Nanobody design against a hydrogenase maturation protease

The target is a hydrogenase maturation protease sequence from Oscillatoria sp. FACHB-1407: MNVNTVNQTILVIGYGNSLRGDDGVGPHIASHVATWKIPHVEAIAVQQLTPDLAERLIEVDLVIFVDANLTHTKTVQVCPITISDSGMVTGHWCEPSILLAITQALYGHHPKAWWVTVPGSNFDLGETFSALIQQEINVALEAIHHLIQTARTTLYMKLE

The starting nanobody, numbered sequentially along its chain: QVQLVESGGGLVQAGASLRLSCAASGSIDDNTFNVMGWYRQAPGKQRELVAAILDDASIPNYADSVKGRFTISRDRAKNMVYLQMNSLKPEDTAVYYCNFKEFNWPNVYDSWGQGTQVTVSS

Predicted complex (target, then binder):
């Protein structure tokens, strides 16, 4: 059965510099998600988030941002991104939050958003992932898959 | 803080044109993104977005009700935004407000002008 509907679309954006070690994990994960070929799910890889992506954001119901981050924790983090009624960025203070705020300012609306961060340990010049981040890639992929399936389940229940 | 001064409103007949201007002054950070836009509020209605444009003028957007008739433009050097309003209709009657949003992580700074009245007679 085709579970696609006209109004439930998902965009996965993996961002980071693939020439800077673990900072390439976002693009890597986005490329992997693209191989899943899930209807109405798109995945793109970019080096950095830019305001022109706002036009892509207004075409989807849900966006999932994926990047590497040097954190004190050693686990994948999955956080919702919210913008207050006043337009102030709340929650996680990063480029995804600002891009959503710009999208809201330009278009008057924005999609629901999640931020998935993968713990990285080496951001020096190079194309090789650390052993630590390789372990966490699968955790991030499982989290993204879960977010996608949760969104698709919500859509199915609305149609019924 | 950013201060906004609108001009160009007035009373016109349906089908006419008006050009609104908005000057932004004050402390503007050239290293951050900002969006300037026009909102309008008719008596008894909610304020609604009319048009908005990113600081480098690369991404304009329009409400469906004005698309094709209104054009937003921006002079980055002068910190000016303009709204060219063509083929005006009585339903365009409202107070038009200039808006400036500056995205200076972790904050979004939001400034509004005092408004300028546009009245379109049939």
């Amino acid at each position: 059965m085709n579970v696609n509907t006209v109004n439930q679309t998902i965009l996965v954006i993996g961002y980071g510099n693939s020439l800077r070690g673990d900072d390439g994990v976002g693009p890597h994960i986005a490329s992997h998600v693209a191989t899943w070929k899930i209807p109405h799910v798109e995945a793109i890889a970019v080096q950095q988030l830019t305001p022109d992506l706002a036009e892509r954001l207004i075409e989807v119901d849900l966006v999932i941002f994926v990047d590497a981050n040097l954190t004190h924790t050693k686990t994948v983090q999955v956080c919702p991104i919210t913008i207050s009624d006043s337009g102030m960025v709340t929650g996680h203070w990063c480029e995804p939050s600002i891009l959503l705020a710009i999208t809201q300012a330009l278009y008057g609306h924005h999609p629901k958003a999640w931020w998935v961060t993968v713990p990285g340990s080496n951001f020096d010049l190079g194309e090789t992932f650390s052993a630590l981040i390789q372990q966490e890639i699968n955790v991030a992929l499982e989290a993204i898959h879960h977010l996608i399936q949760t969104a698709r389940t919500t859509l199915y229940m609305k149609l019924e | 803080q950013v201060q906004l001064v609108e001009s160009g409103g007035g009373l016109v007949q349906a089908g006419a044109s008006l050009r609104l201007s908005c000057a932004a002054s004050g402390s503007i950070d050239d290293n951050t993104f900002n969006v300037m836009g026009w909102y309008r509020q008719a008596p008894g209605k909610q304020r609604e977005l009319v048009a908005a444009i990113l600081d480098d003028a690369s991404i304009p957007n329009y409400a469906d009700s004005v698309k094709g008739r209104f054009t937003i433009s921006r002079d980055r050097a002068k910190n000016m935004v303009y709204l060219q309003m063509n083929s005006l209709k009585p339903e365009d009657t409202a107070v038009y407000y200039c808006n400036f949003k500056e995205f200076n992580w972790p904050n979004v700074y939001d400034s509004w002008g005092q408004g300028t009245q546009v009245t379109v007679s049939s």

All structures and binding effects here are computed predictions, not laboratory measurements.

1. The binder's I59, in CDR2, rests against the target's D52 and L106. Does I59M do anything to binding? Prediction: yes, it strengthens it. Methionine keeps those partners and also reaches the target's P51 and E55, probably because a longer, unbranched chain can follow the helical surface farther. The I59M variant becomes the working design.

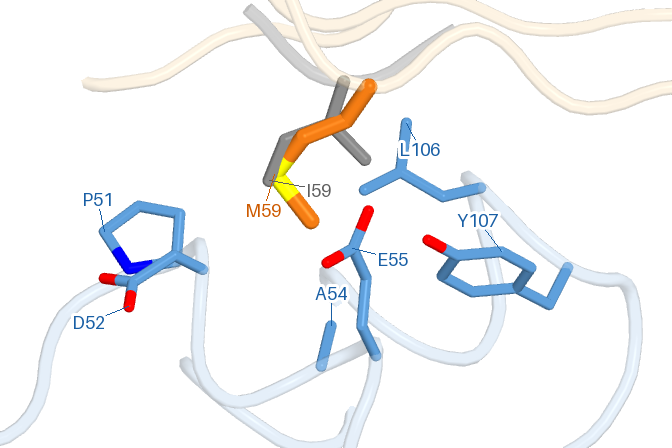
I59M near the target's P51, D52, E55 and L106, with the old side chain gray, the new one orange and target residues blue. Each close-up shows one of several predicted models, with close polar atoms joined by dashes; the text counts only contacts that most of the models share.

2. The binder's M59 now spans the target's P51, D52, E55 and L106, while W105 in CDR3 leans on the target's W93. What does M59F/W105S do to complex formation? Prediction: it leaves it about the same. F59 loses P51 and L106, but S105 touches W93 and hydrogen-bonds to it, and the binder's N61 adds contact with L106. A loss and a gain may cancel, though the pair cannot be separated here. Neither mutation is kept.

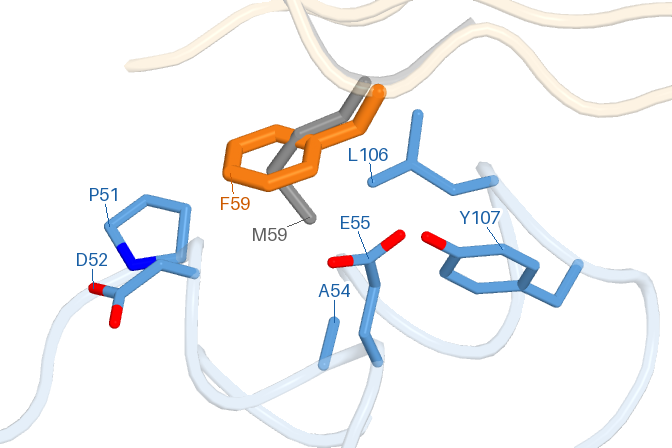
M59F near the target's P51, D52, E55 and L106.

3. The binder's F103, in CDR3, covers a hydrophobic helical patch formed by the target's I98, A101 and I102. Would swapping in the F103I variant improve our hit? Prediction: no, it is a setback. Isoleucine touches the same residues, while contacts shift elsewhere: the binder's L54, for instance, trades the target's P51 for L106. The smaller side chain may fill the patch less well in these surroundings. The working design is unchanged.

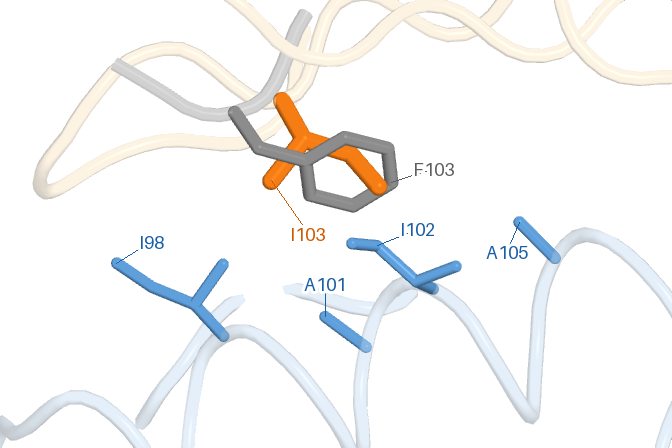
F103I beside the target's I98, A101, I102 and A105.

4. The binder's A52, in CDR2, sits against the target's L106. Does A52L affect binding? Prediction: yes, it weakens it greatly. The variant has no reliable modelled placement on the target. Alanine's methyl group already reaches L106, so leucine probably demands room that is not there. Alanine stays.

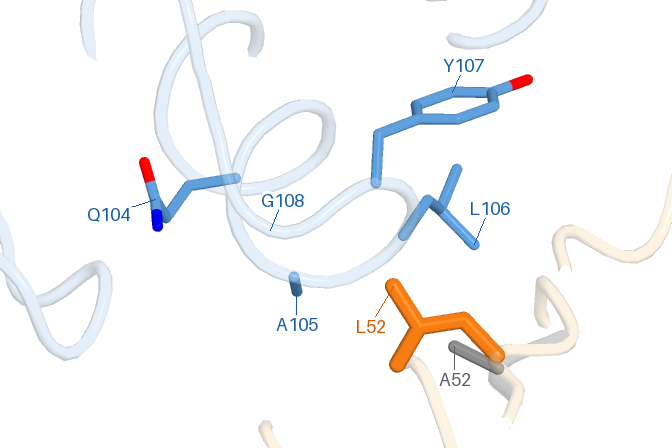
A52L near the target's A105, L106 and Y107, with the variant laid onto the earlier design's pose.

5. The binder's L54, in CDR2, touches the target's P51, while P106 in CDR3 has no lasting target contact in the working design. How does complex formation respond to L54V/P106S? Prediction: it is strongly disfavoured. No convincing complex emerges. Valine may be too short to reach P51, or losing proline may loosen CDR3, but neither mutation can be blamed individually. Both are dropped.

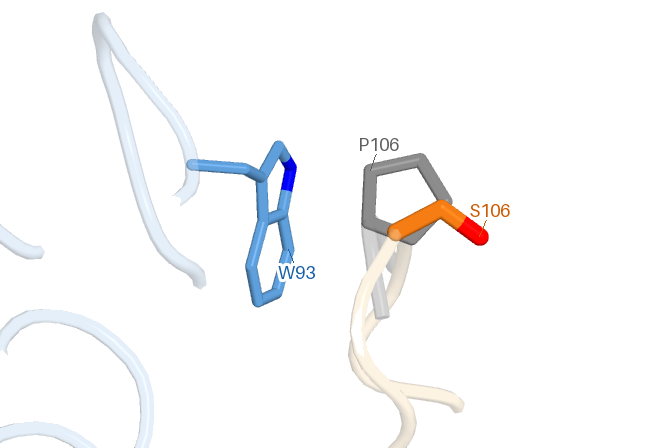
P106S near the target's W93.

6. The binder's K101, in CDR3, lies against the target's A105. Would the K101H variant be an improvement? Prediction: no, it is a step back. Histidine still touches A105, so the contacts do not explain the loss. Perhaps lysine's flexible chain fits better than a rigid ring, or its charge helps. Lysine is retained.

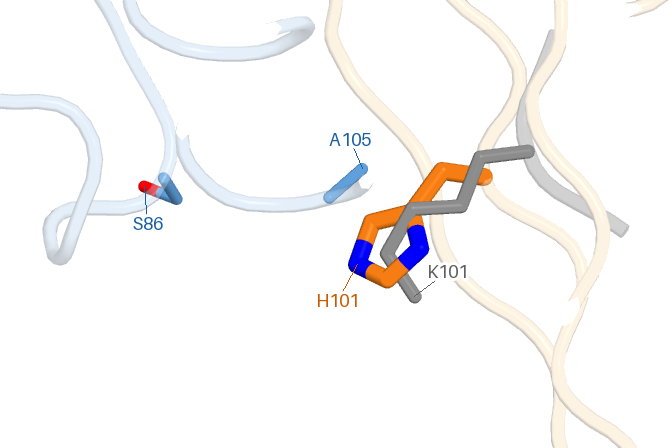
K101H with the target's S86 and A105.

7. Return to the binder's F103, over the target's I98, A101 and I102. Does F103N make any difference to binding? Prediction: yes, it makes it much weaker. The variant cannot be placed on the target with confidence. Asparagine's polar amide would find few hydrogen-bonding partners among these side chains, which may explain why it costs more than isoleucine did. F103 stays for the next step.

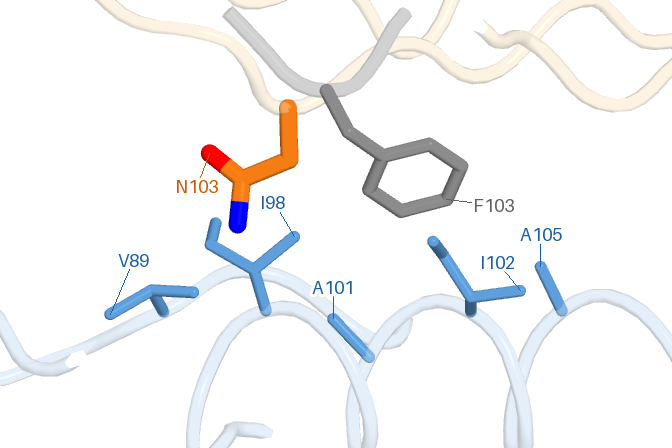
F103N near the target's I98, A101 and I102, with the variant overlaid on the earlier design's pose.

8. The binder's D55 is in CDR2 but makes no steady contact with the target. What should we expect of D55M for complex formation? Prediction: it is disfavoured. Methionine finds no stable partner either, although the binder's V108 and D110 gain contacts with the target's W93 and M88, respectively. These changes do not account for the result; aspartate may help shape the loop or suit an exposed position better. The mutation is discarded.

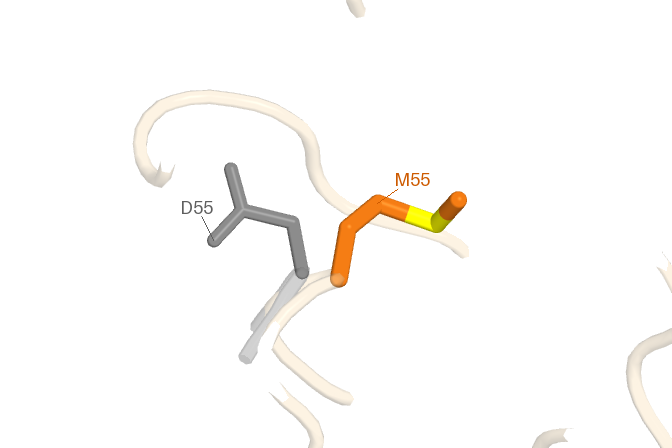
D55M, with no target residue close enough to be drawn.

9. The binder's D110, in CDR3, also lacks a consistent target partner. Would switching to D110T improve our hit? Prediction: no, it is a lateral change. Threonine does not engage the target either. The binder's P106 gains a backbone hydrogen bond to the target's W93, and V108 also meets that tryptophan, but the binder's K101 loses the target's A105. The rearrangement seems to bring no net benefit, and D110 stays.

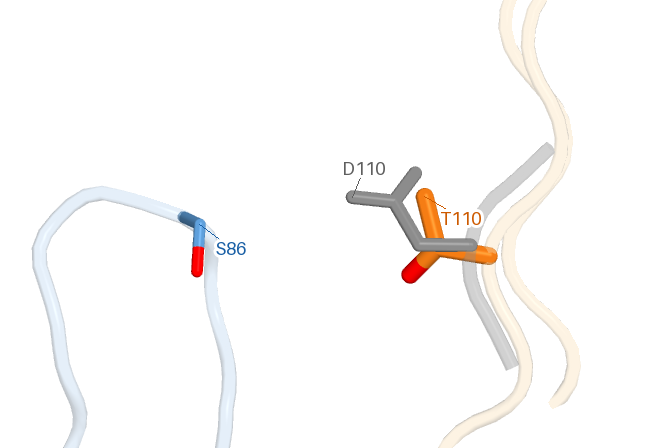
D110T near the target's S86.

10. The binder's F33, in CDR1, bridges the target's P51 and I102. Does F33Y do anything to binding? Prediction: yes, it strengthens it. Tyrosine has the same partners and no new hydrogen bond to the target appears, so the contacts leave the gain unexplained. The ring preserves the hydrophobic fit, while the hydroxyl may suit a partly exposed edge. F33Y joins I59M in the working design.

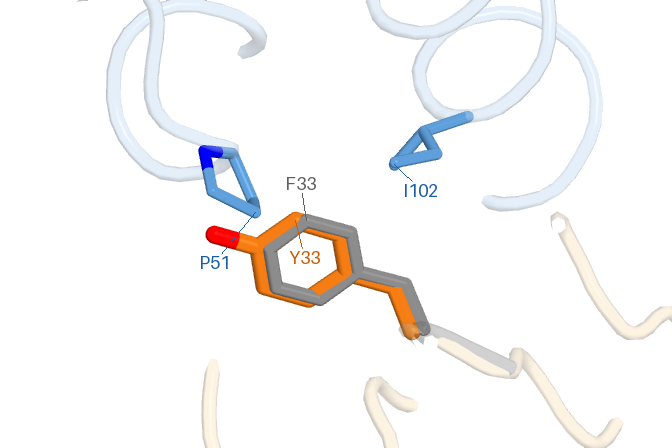
F33Y with the target's P51 and I102.

11. The binder's L54 touches the target's P51, and its W105 now contacts the target's W93 and I98. How does L54Y/W105D bear on complex formation? Prediction: it is heavily disfavoured. The binder shifts on the target. Y54 hydrogen-bonds to the backbone of P51 and reaches D52 and L106, while D105 only grazes S86, G87 and M88. Meanwhile the binder's Y33 loses P51, and its V35 loses the target's A105 and L106. Extra bulk at 54, a charge near hydrophobic residues at 105, or both may displace the binder, and the new contacts apparently cannot compensate. Neither mutation is carried forward.

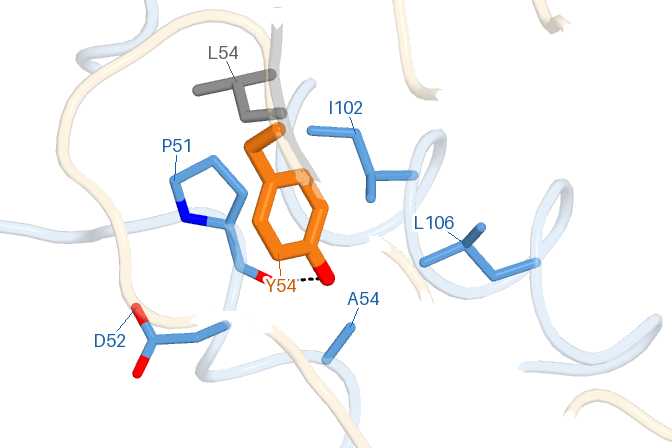
L54Y near the target's P51, D52 and L106, with the old binder laid onto the new pose.

12. In the working design, the binder's F103 meets the target's A101 and I102, and W105 meets W93 and I98. Would the F103I/W105S variant improve our hit? Prediction: yes, it is an improvement. I103 spans the target's W93, I98, A101 and I102, and S105 stays against W93. The binder's Y33 reaches I98, and its V108 settles against the target's G87, with a hydrogen bond between their backbones. F103I alone was a setback in step 3, so context matters. Smaller side chains may together let CDR3 sit closer, though Y33, absent then, could also contribute. Both mutations enter the working design.

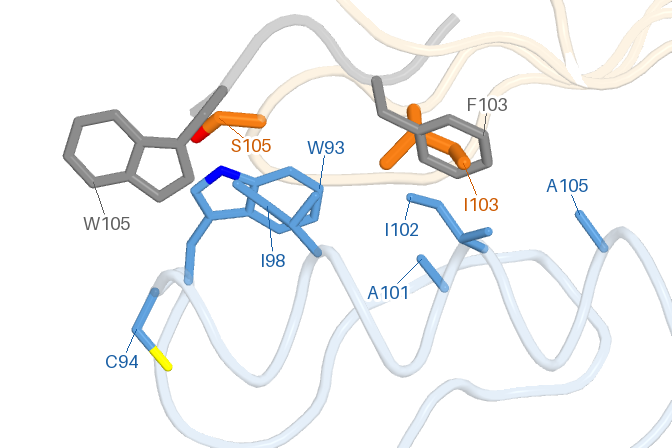
F103I/W105S beside the target's W93, I98, A101 and I102.

13. The binder's I53, in CDR2, only brushes the target's L106. Does I53E matter for binding? Prediction: yes, it weakens it. Glutamate's contact with L106 is just as faint, but the effects spread. Despite some new contacts elsewhere, the binder's M59 loses the target's E55, I103 loses W93, and V108 loses its hydrogen bond to G87. Isoleucine may support the binder's own structure in a way a charged residue cannot. I53 is kept.

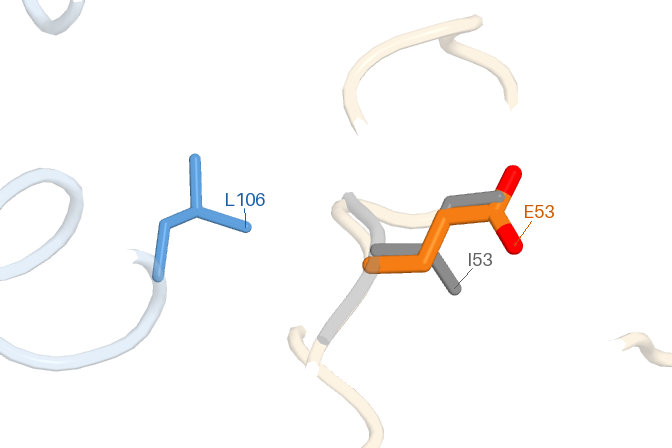
I53E near the target's L106.

14. The binder's L54 rests on the target's P51, while N61 in CDR2 hydrogen-bonds to the backbone of the target's L106 and lies against Y107. What happens to complex formation with L54I/N61Q? Prediction: it is sharply disfavoured. No dependable binding arrangement is found. Both changes look conservative, yet isoleucine branches closer to the backbone, and glutamine's extra carbon could misplace the hydrogen-bonding amide. Either or both could be responsible, and neither is adopted.

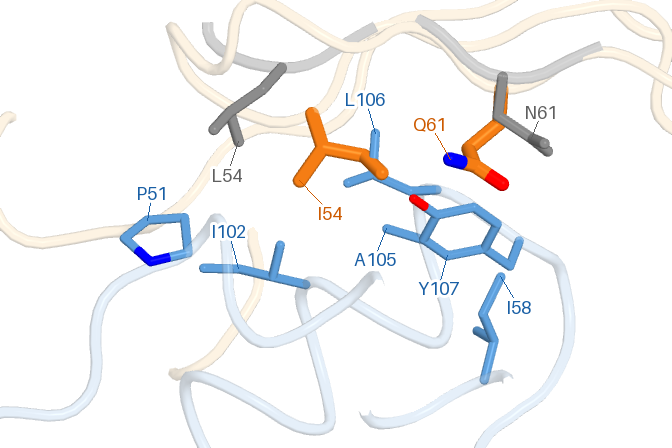
L54I/N61Q near the target's P51, L106 and Y107, with the variant laid onto the earlier design's pose.

15. The binder's S105 touches the target's W93. Would swapping in S105F give us a better hit? Prediction: no, it is a sideways move. Phenylalanine touches W93 too and picks up no other partner. An aromatic ring is therefore tolerated but seems to add nothing, which cautions against crediting step 12 simply to a small residue at 105. Serine remains.

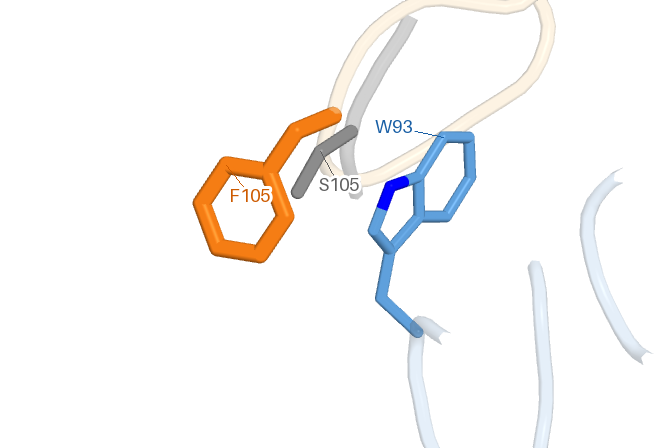
S105F beside the target's W93.

16. The binder's N61 holds the backbone of the target's L106 through a hydrogen bond and contacts Y107. Does N61M change binding? Prediction: yes, it weakens it severely. The variant yields no trustworthy placement. Methionine is longer and lacks the amide that made the hydrogen bond. Together with step 14, this suggests that both reach and polarity matter here, though only this step changes position 61 alone. Asparagine stays.

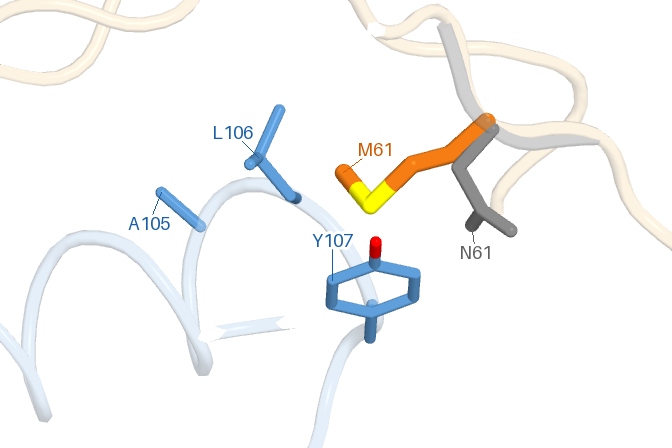
N61M near the target's A105, L106 and Y107, with the variant overlaid on the earlier design's pose.

The best design is the one from step 12, carrying F33Y/I59M/F103I/W105S. It has a confidently modelled interface and is predicted to bind far better than the starting nanobody.

Its sequence is: QVQLVESGGGLVQAGASLRLSCAASGSIDDNTYNVMGWYRQAPGKQRELVAAILDDASMPNYADSVKGRFTISRDRAKNMVYLQMNSLKPEDTAVYYCNFKEINSPNVYDSWGQGTQVTVSS

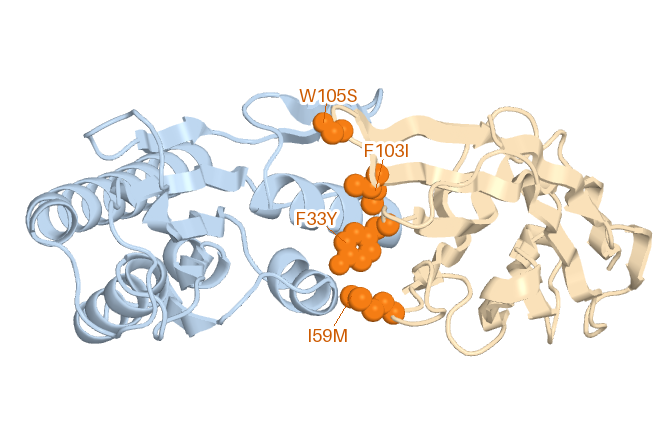
The whole final complex, with the target pale blue, the binder pale orange and side chains that differ from the start as orange spheres.

What does this target want from a binder? The predictions favour a close, mainly hydrophobic fit over its helical residues I98, A101, I102, A105, L106 and Y107. Around L106 and Y107, that means a small residue at binder position 52 and asparagine at 61 to hydrogen-bond with the target backbone, flanked by the binder's V35 and L49, which were never varied. Toward the target's P51, D52 and E55, they favour flexible methionine at 59 and tyrosine at 33. Leucine is the safest choice at 54, although its replacements were tried only in paired mutations.

In CDR3, the predictions favour lysine over histidine at 101 and a hydrophobic residue at 103, where isoleucine helped only alongside S105 and Y33. In that combination, the binder's V108 also bonds to the backbone of the target's G87. Position 105, beside the target's W93, accepts serine or phenylalanine about equally. The changes predicted to be worth avoiding are added bulk at 52, a polar residue at 103, replacement of N61, a charge at 53 and methionine at 55. Those last two show that a residue with little or no target contact can still matter to predicted binding.